The target was the bacterial small ribosomal subunit protein bS6.

Target sequence: MTKGGKMLNKYESMVVITPTLSEENAKKENESIKDFIKKNGGEILNSDEWGKKRLAYQINKFKEGYYFINYFTLDSTKLTKLDRFYKLHEYVIRNNILTK

Starting nanobody, numbered sequentially along the chain: QWQLVESGGGLVQAGGSLRLSCTASGFTVSDYDMGWYRQTAGNEREWVAFILSGGDLDYADSVKGRFTISRDNAKNTVYLQMNSLKPEDTAVYYCAAVVQRIIDGFSRYLYYWGQGTPVTVSS

All structures and binding effects here were computed rather than measured, and could be mistaken.

When leucine 52 to tyrosine was applied to the binder, predicted binding went up sharply. This CDR2 leucine had only grazed the target's Arg84, whereas the tyrosine lay against it, probably because a flat ring suits an arginine side chain. The binder's Asp56 also closed on Arg84, and its Tyr109 gained a hydrogen bond to the target's Asn95. This mutant became the working design.

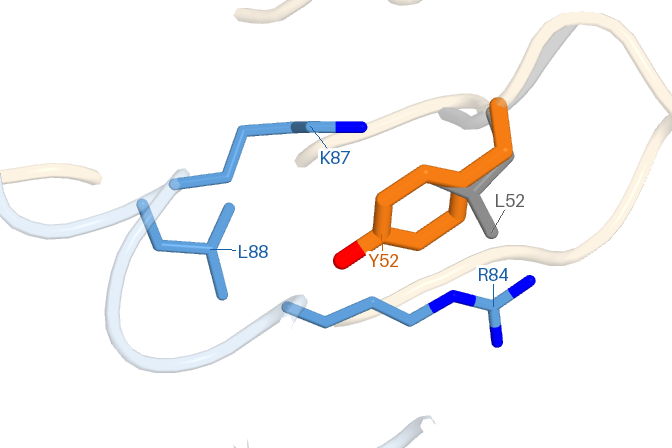
Leucine 52 to tyrosine, with the old side chain gray, the new one orange, and the target's Arg84, Lys87 and Leu88 blue. Here and below, any dashes link polar atoms that lie close in one sampled model; the description keeps to bonds found in a majority of the models.

With tyrosine 111 to phenylalanine, in CDR3, what we saw was steady predicted binding. The ring still rested on the target's Glu90, but the hydrogen bond to the backbone of its Lys87 was gone, as was the contact between that lysine and the binder's Val98. The hydroxyl apparently added little, and the working design was unchanged.

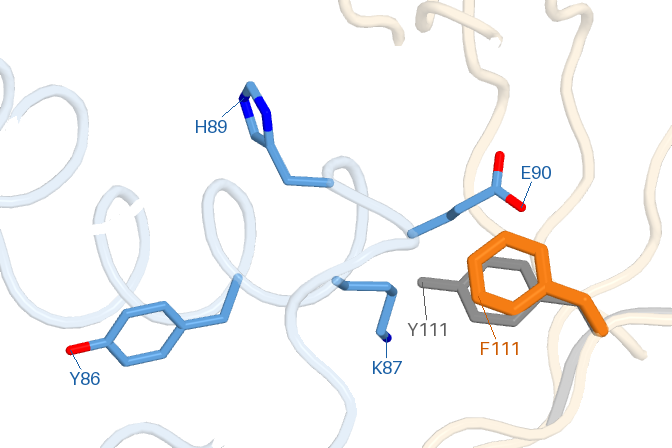
Tyrosine 111 to phenylalanine, beside the target's Tyr86, Lys87, His89 and Glu90.

Once the binder took on aspartate 33 to tyrosine, its modelled engagement was severely impaired. The CDR1 aspartate had lain against the target's Lys87 in a salt bridge, which a bulky neutral ring cannot make. That loss was a plausible cause, though the mutant could not be placed reliably on the target. Asp33 stayed.

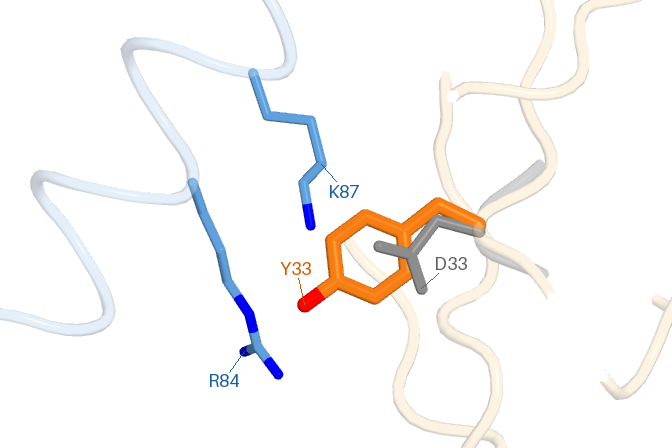
Aspartate 33 to tyrosine, overlaid on the earlier design's pose, near the target's Arg84 and Lys87.

With the binder carrying arginine 108 to asparagine, its predicted affinity rose. The CDR3 arginine had held a positive charge close to the target's Lys63 and Arg94. Asparagine instead hydrogen-bonded to the target's Tyr57 and Arg94 and touched Ile59, so relief of repulsion and new polar contacts probably both helped. The binder's Phe106 and Leu110 also settled against Arg94 and Ile59, respectively. The mutation was carried forward.

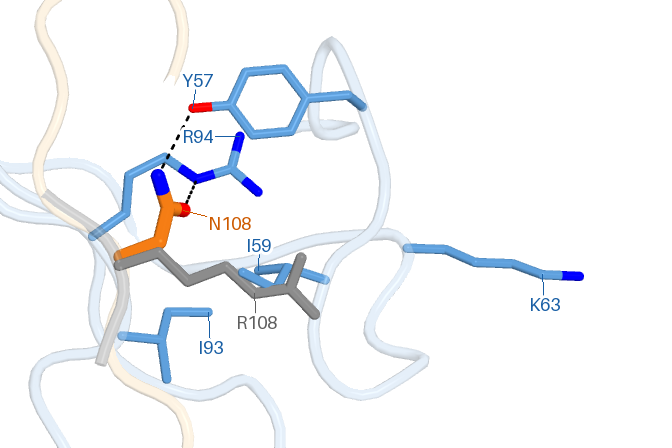
Arginine 108 to asparagine, among the target's Tyr57, Ile59, Lys63 and Arg94.

When tyrosine 52 to leucine was introduced into the working design, computed binding was weakened. The restored leucine again scarcely reached the target's Arg84. The binder's Asp58 picked up a salt bridge with that arginine, but this apparently could not make up for the ring, and Tyr52 was kept.

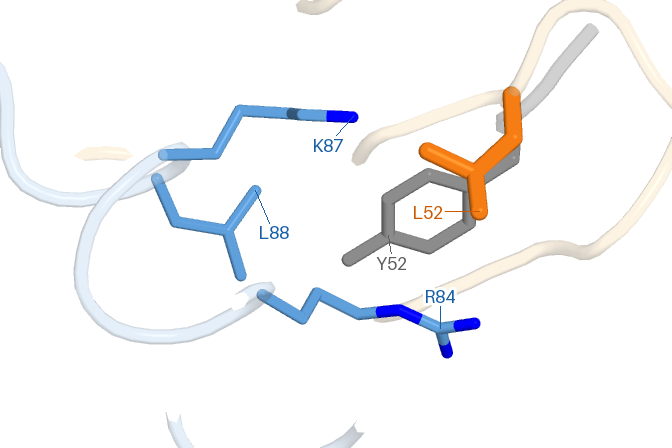
Tyrosine 52 to leucine, with the target's Arg84, Lys87 and Leu88.

Applying isoleucine 103 to proline sent predicted binding steeply down. This CDR3 isoleucine had leaned on the target's Tyr57 and hydrogen-bonded to it through the backbone. Proline, which lacks an amide hydrogen and constrains the loop, made no lasting contact. The salt bridge from the binder's Arg45 to the target's Glu90 also broke, although one formed between binder Asp104 and target Arg94. Ile103 remained.

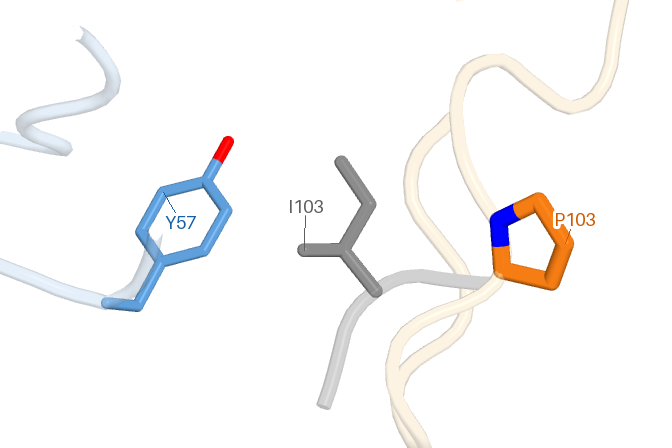
Isoleucine 103 to proline, next to the target's Tyr57.

On introducing phenylalanine 106 to lysine, we saw far looser binding in the prediction. The CDR3 ring had covered Met14, Arg94, Asn95 and Asn96 on the target's strands. No dependable complex emerged for the mutant, so I could only infer that a flexible cation beside Arg94 was a poor substitute. It was set aside.

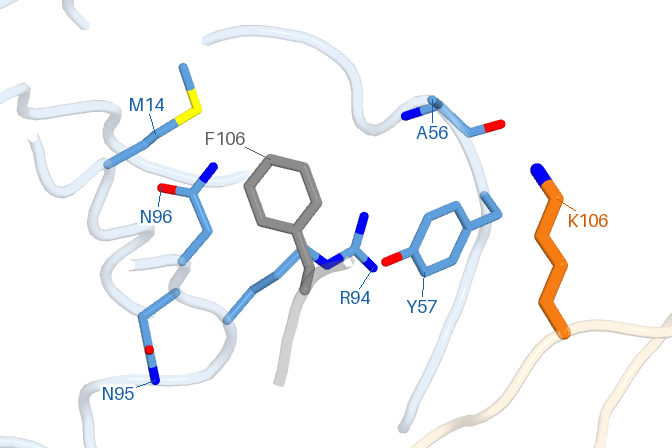
Phenylalanine 106 to lysine, overlaid on the earlier design's pose, with the target's Met14, Arg94, Asn95 and Asn96.

When the binder took on tyrosine 111 to arginine, its predicted engagement was enhanced. Tyrosine had hydrogen-bonded to the target's backbone only at Lys87; arginine did so at Tyr86, Lys87, His89, Glu90 and Val92, while still resting on Glu90. A target helix ends here, and its exposed carbonyls probably suited the guanidinium group. The binder's Gln100 and Tyr109 gained contacts too, though its Arg45 lost a backbone hydrogen bond to the target's Tyr91. Arg111 joined the working design.

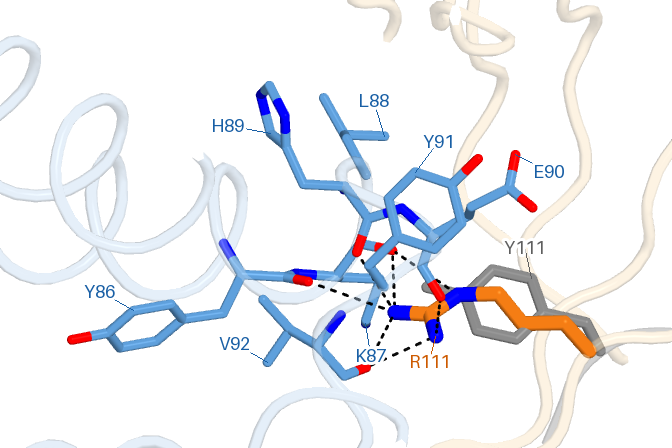
Tyrosine 111 to arginine, with the target's segment from Tyr86 to Val92.

With asparagine 108 to phenylalanine in place, the binder's expected affinity fell a long way. The ring touched the target's Arg94 but gave up the hydrogen bonds to Tyr57 and Arg94 and the contact with Ile59. The binder's Ile103 also lost its backbone bond to Tyr57, suggesting a disturbance along the loop. Asn108 was retained.

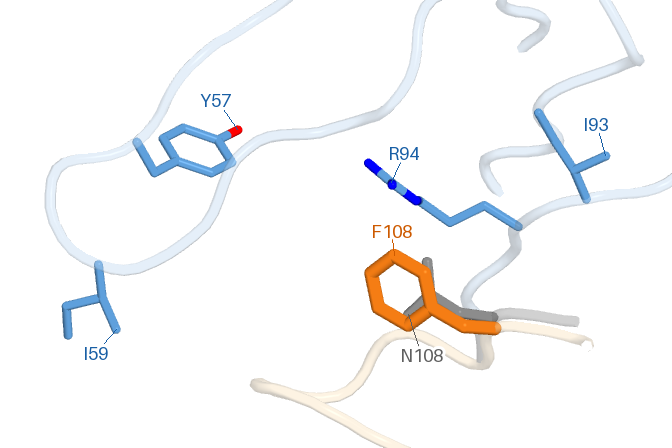
Asparagine 108 to phenylalanine, with the target's Tyr57, Ile59, Ile93 and Arg94.

Putting isoleucine 103 to phenylalanine into the working design weakened modelled binding. Phenylalanine still lay against the target's Tyr57 but, like proline, lost the backbone hydrogen bond to it. A new salt bridge from the binder's Asp61 to the target's Lys39 apparently did not compensate, and the mutation was dropped.

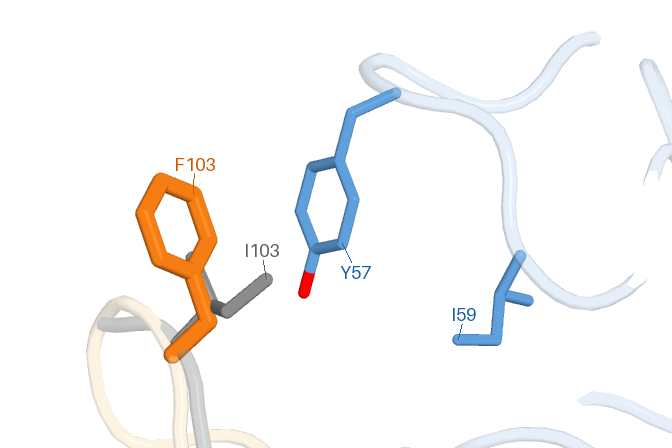
Isoleucine 103 to phenylalanine, near the target's Tyr57 and Ile59.

When asparagine 108 to tryptophan was applied, predicted binding went down markedly. The indole touched the target's Tyr57, Lys63 and Arg94 but made none of asparagine's hydrogen bonds. It seemed to crowd its neighbours, since the binder's Ile103 came off Tyr57 and its Leu110 came off the target's Ile59. The working design kept asparagine.

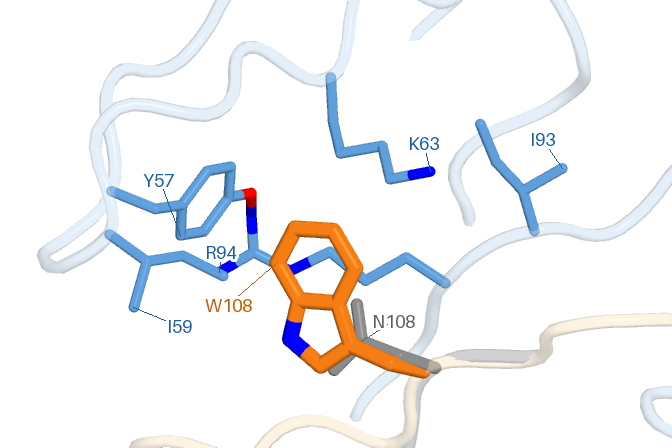
Asparagine 108 to tryptophan, among the target's Tyr57, Ile59, Lys63 and Arg94.

With tyrosine 52 to histidine, we saw much the same predicted binding. The imidazole stayed against the target's Arg84 and added a hydrogen bond, while the binder's Asp58 formed a salt bridge with that arginine. Either ring seemed to provide a face that leucine could not. With no clear gain, Tyr52 stayed.

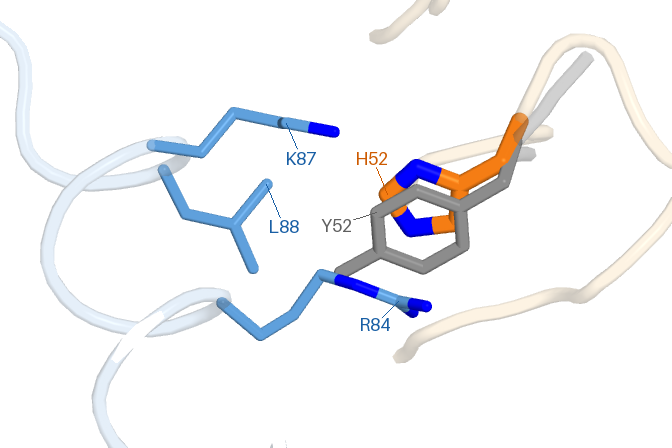
Tyrosine 52 to histidine, beside the target's Arg84, Lys87 and Leu88.

After the binder took on asparagine 108 to serine, its computed engagement was impaired. Serine merely brushed the target's Ile93 and Arg94 and was probably too short to bridge Tyr57 and Arg94. The backbone bond from the binder's Ile103 to Tyr57 vanished again, this time without added bulk. Serine was not kept.

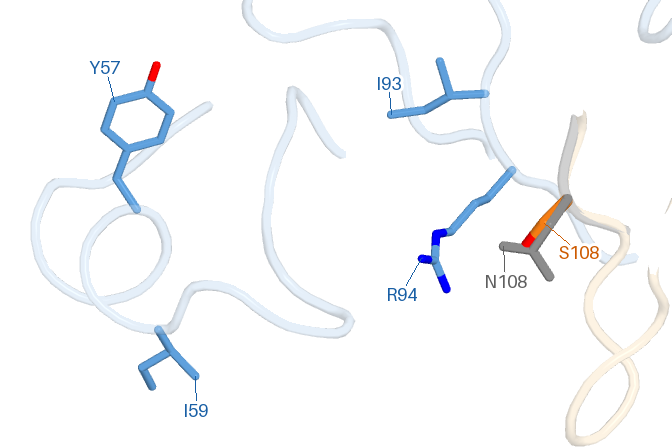
Asparagine 108 to serine, with the target's Tyr57, Ile59, Ile93 and Arg94.

When the binder carried asparagine 108 to glutamate, its predicted affinity fell. An acid might have seemed a natural partner for the target's Arg94, yet glutamate lost that contact, keeping the hydrogen bond to Tyr57 and the packing against Tyr57 and Ile59. The binder's Ile103 also lost its backbone bond. Geometry apparently counted for more than opposite charge, and Asn108 remained.

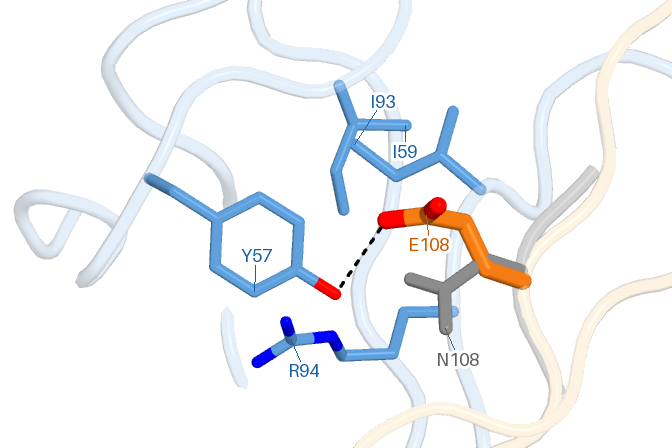
Asparagine 108 to glutamate, near the target's Tyr57, Ile59, Ile93 and Arg94.

Introducing leucine 110 to valine into the working design greatly weakened predicted binding. The CDR3 leucine had rested on Ile59 and Asn60 in a target loop. Shorter, beta-branched valine may have failed to reach them, but the mutant's placement was too uncertain to explain so large an effect. Leucine was retained.

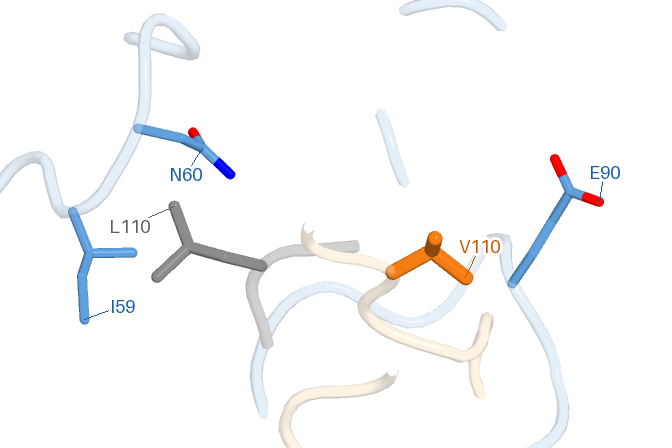
Leucine 110 to valine, overlaid on the earlier design's pose, with the target's Ile59, Asn60 and Glu90.

When aspartate 56 to asparagine was applied in CDR2, modelled binding stayed flat. The salt bridge to the target's Arg84 gave way to a glancing contact, suggesting that this charge pair was worth little, perhaps because water competed for it. The working design did not change.

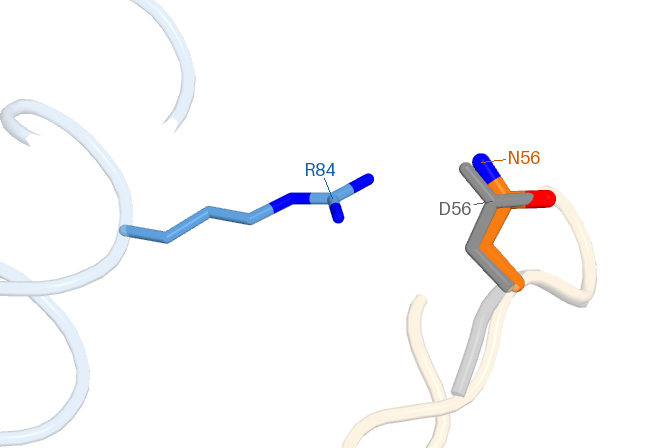
Aspartate 56 to asparagine, beside the target's Arg84.

On introducing tyrosine 109 to aspartate, we saw much looser predicted binding. The CDR3 tyrosine had nestled against the target's Tyr86, Lys87, Val92 and Ile93 and hydrogen-bonded to Asn95. Aspartate kept only the backbone pairing with Ile93, and was presumably too small and polar for this largely nonpolar surface. The mutant was discarded.

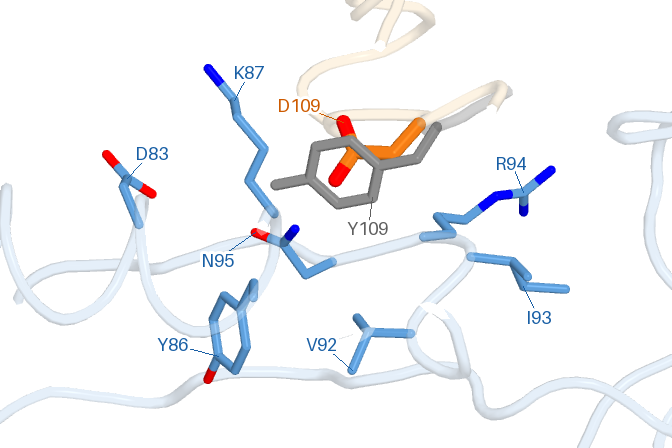
Tyrosine 109 to aspartate, among the target's Tyr86, Lys87, Val92, Ile93 and Asn95.

When the binder took on phenylalanine 106 to histidine, its expected engagement was preserved. Histidine covered the same target residues, Met14, Arg94, Asn95 and Asn96, and added a hydrogen bond to Asn96. Set beside the lysine mutant, this suggested that a flat ring mattered more than strong hydrophobicity. Phe106 stayed.

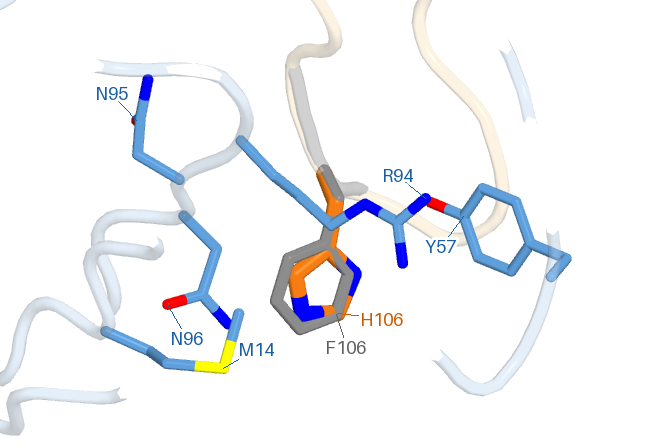
Phenylalanine 106 to histidine, with the target's Met14, Arg94, Asn95 and Asn96.

With the binder carrying tyrosine 109 to glycine, its computed affinity fell sharply. The backbone pairing with the target's Ile93 survived, but all the side-chain contacts went, and the binder's Phe106 slipped off the target's Asn95, as it had with aspartate. Since glycine added no charge, the missing tyrosine side chain was the likely common cause. Tyr109 was kept.

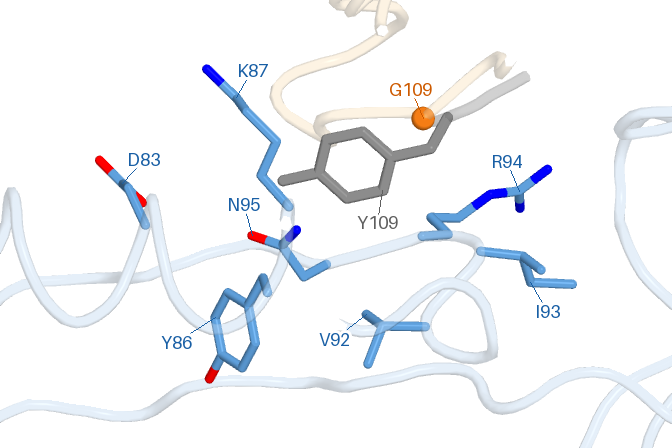
Tyrosine 109 to glycine, among the target's Tyr86, Lys87, Val92, Ile93 and Asn95.

The best design overall combined leucine 52 to tyrosine, arginine 108 to asparagine and tyrosine 111 to arginine. It was predicted to bind far better than the start, with a confidently modelled interface.

Final sequence: QWQLVESGGGLVQAGGSLRLSCTASGFTVSDYDMGWYRQTAGNEREWVAFIYSGGDLDYADSVKGRFTISRDNAKNTVYLQMNSLKPEDTAVYYCAAVVQRIIDGFSNYLRYWGQGTPVTVSS

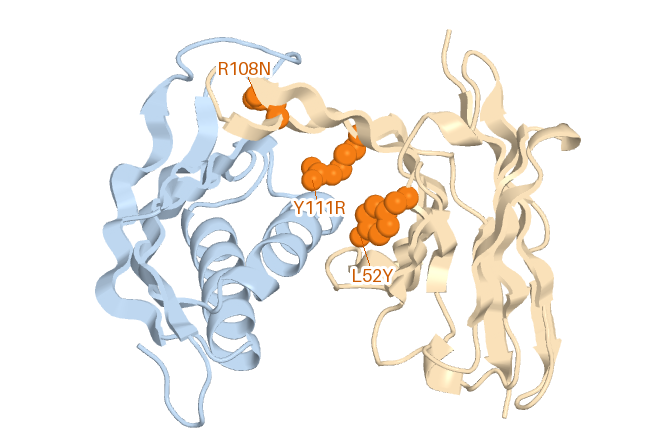
The whole final complex, with the target pale blue, the binder pale orange and the side chains that differ from the start as orange spheres.

Taken together, the predictions favored an interface carried mainly by CDR3. On the binder, they called for tyrosine at 109 to lie between the target's helix and strand, a ring such as phenylalanine or histidine at 106 over its strands, and arginine at 111 to bond with the backbone where the helix ended. Asparagine did best at 108, bridging the target's Tyr57 and Arg94, while the binder's Ile103 and Leu110 held the target loop from Tyr57 to Asn60.

Outside CDR3, the predictions favored tyrosine or histidine at 52 against the target's Arg84, and aspartate at 33 opposite its Lys87; the charge on the binder's Asp56 seemed dispensable. The framework residues Tyr37, Arg45, Trp47 and Trp113 met the target from Leu88 to Glu90, but were never varied.

The changes to avoid, on these predictions, were positive charge at 106 or 108 near the target's Arg94, a bulky, shorter or acidic residue at 108, proline or phenylalanine at 103, tyrosine in place of the acid at 33, and smaller side chains at 109 or 110.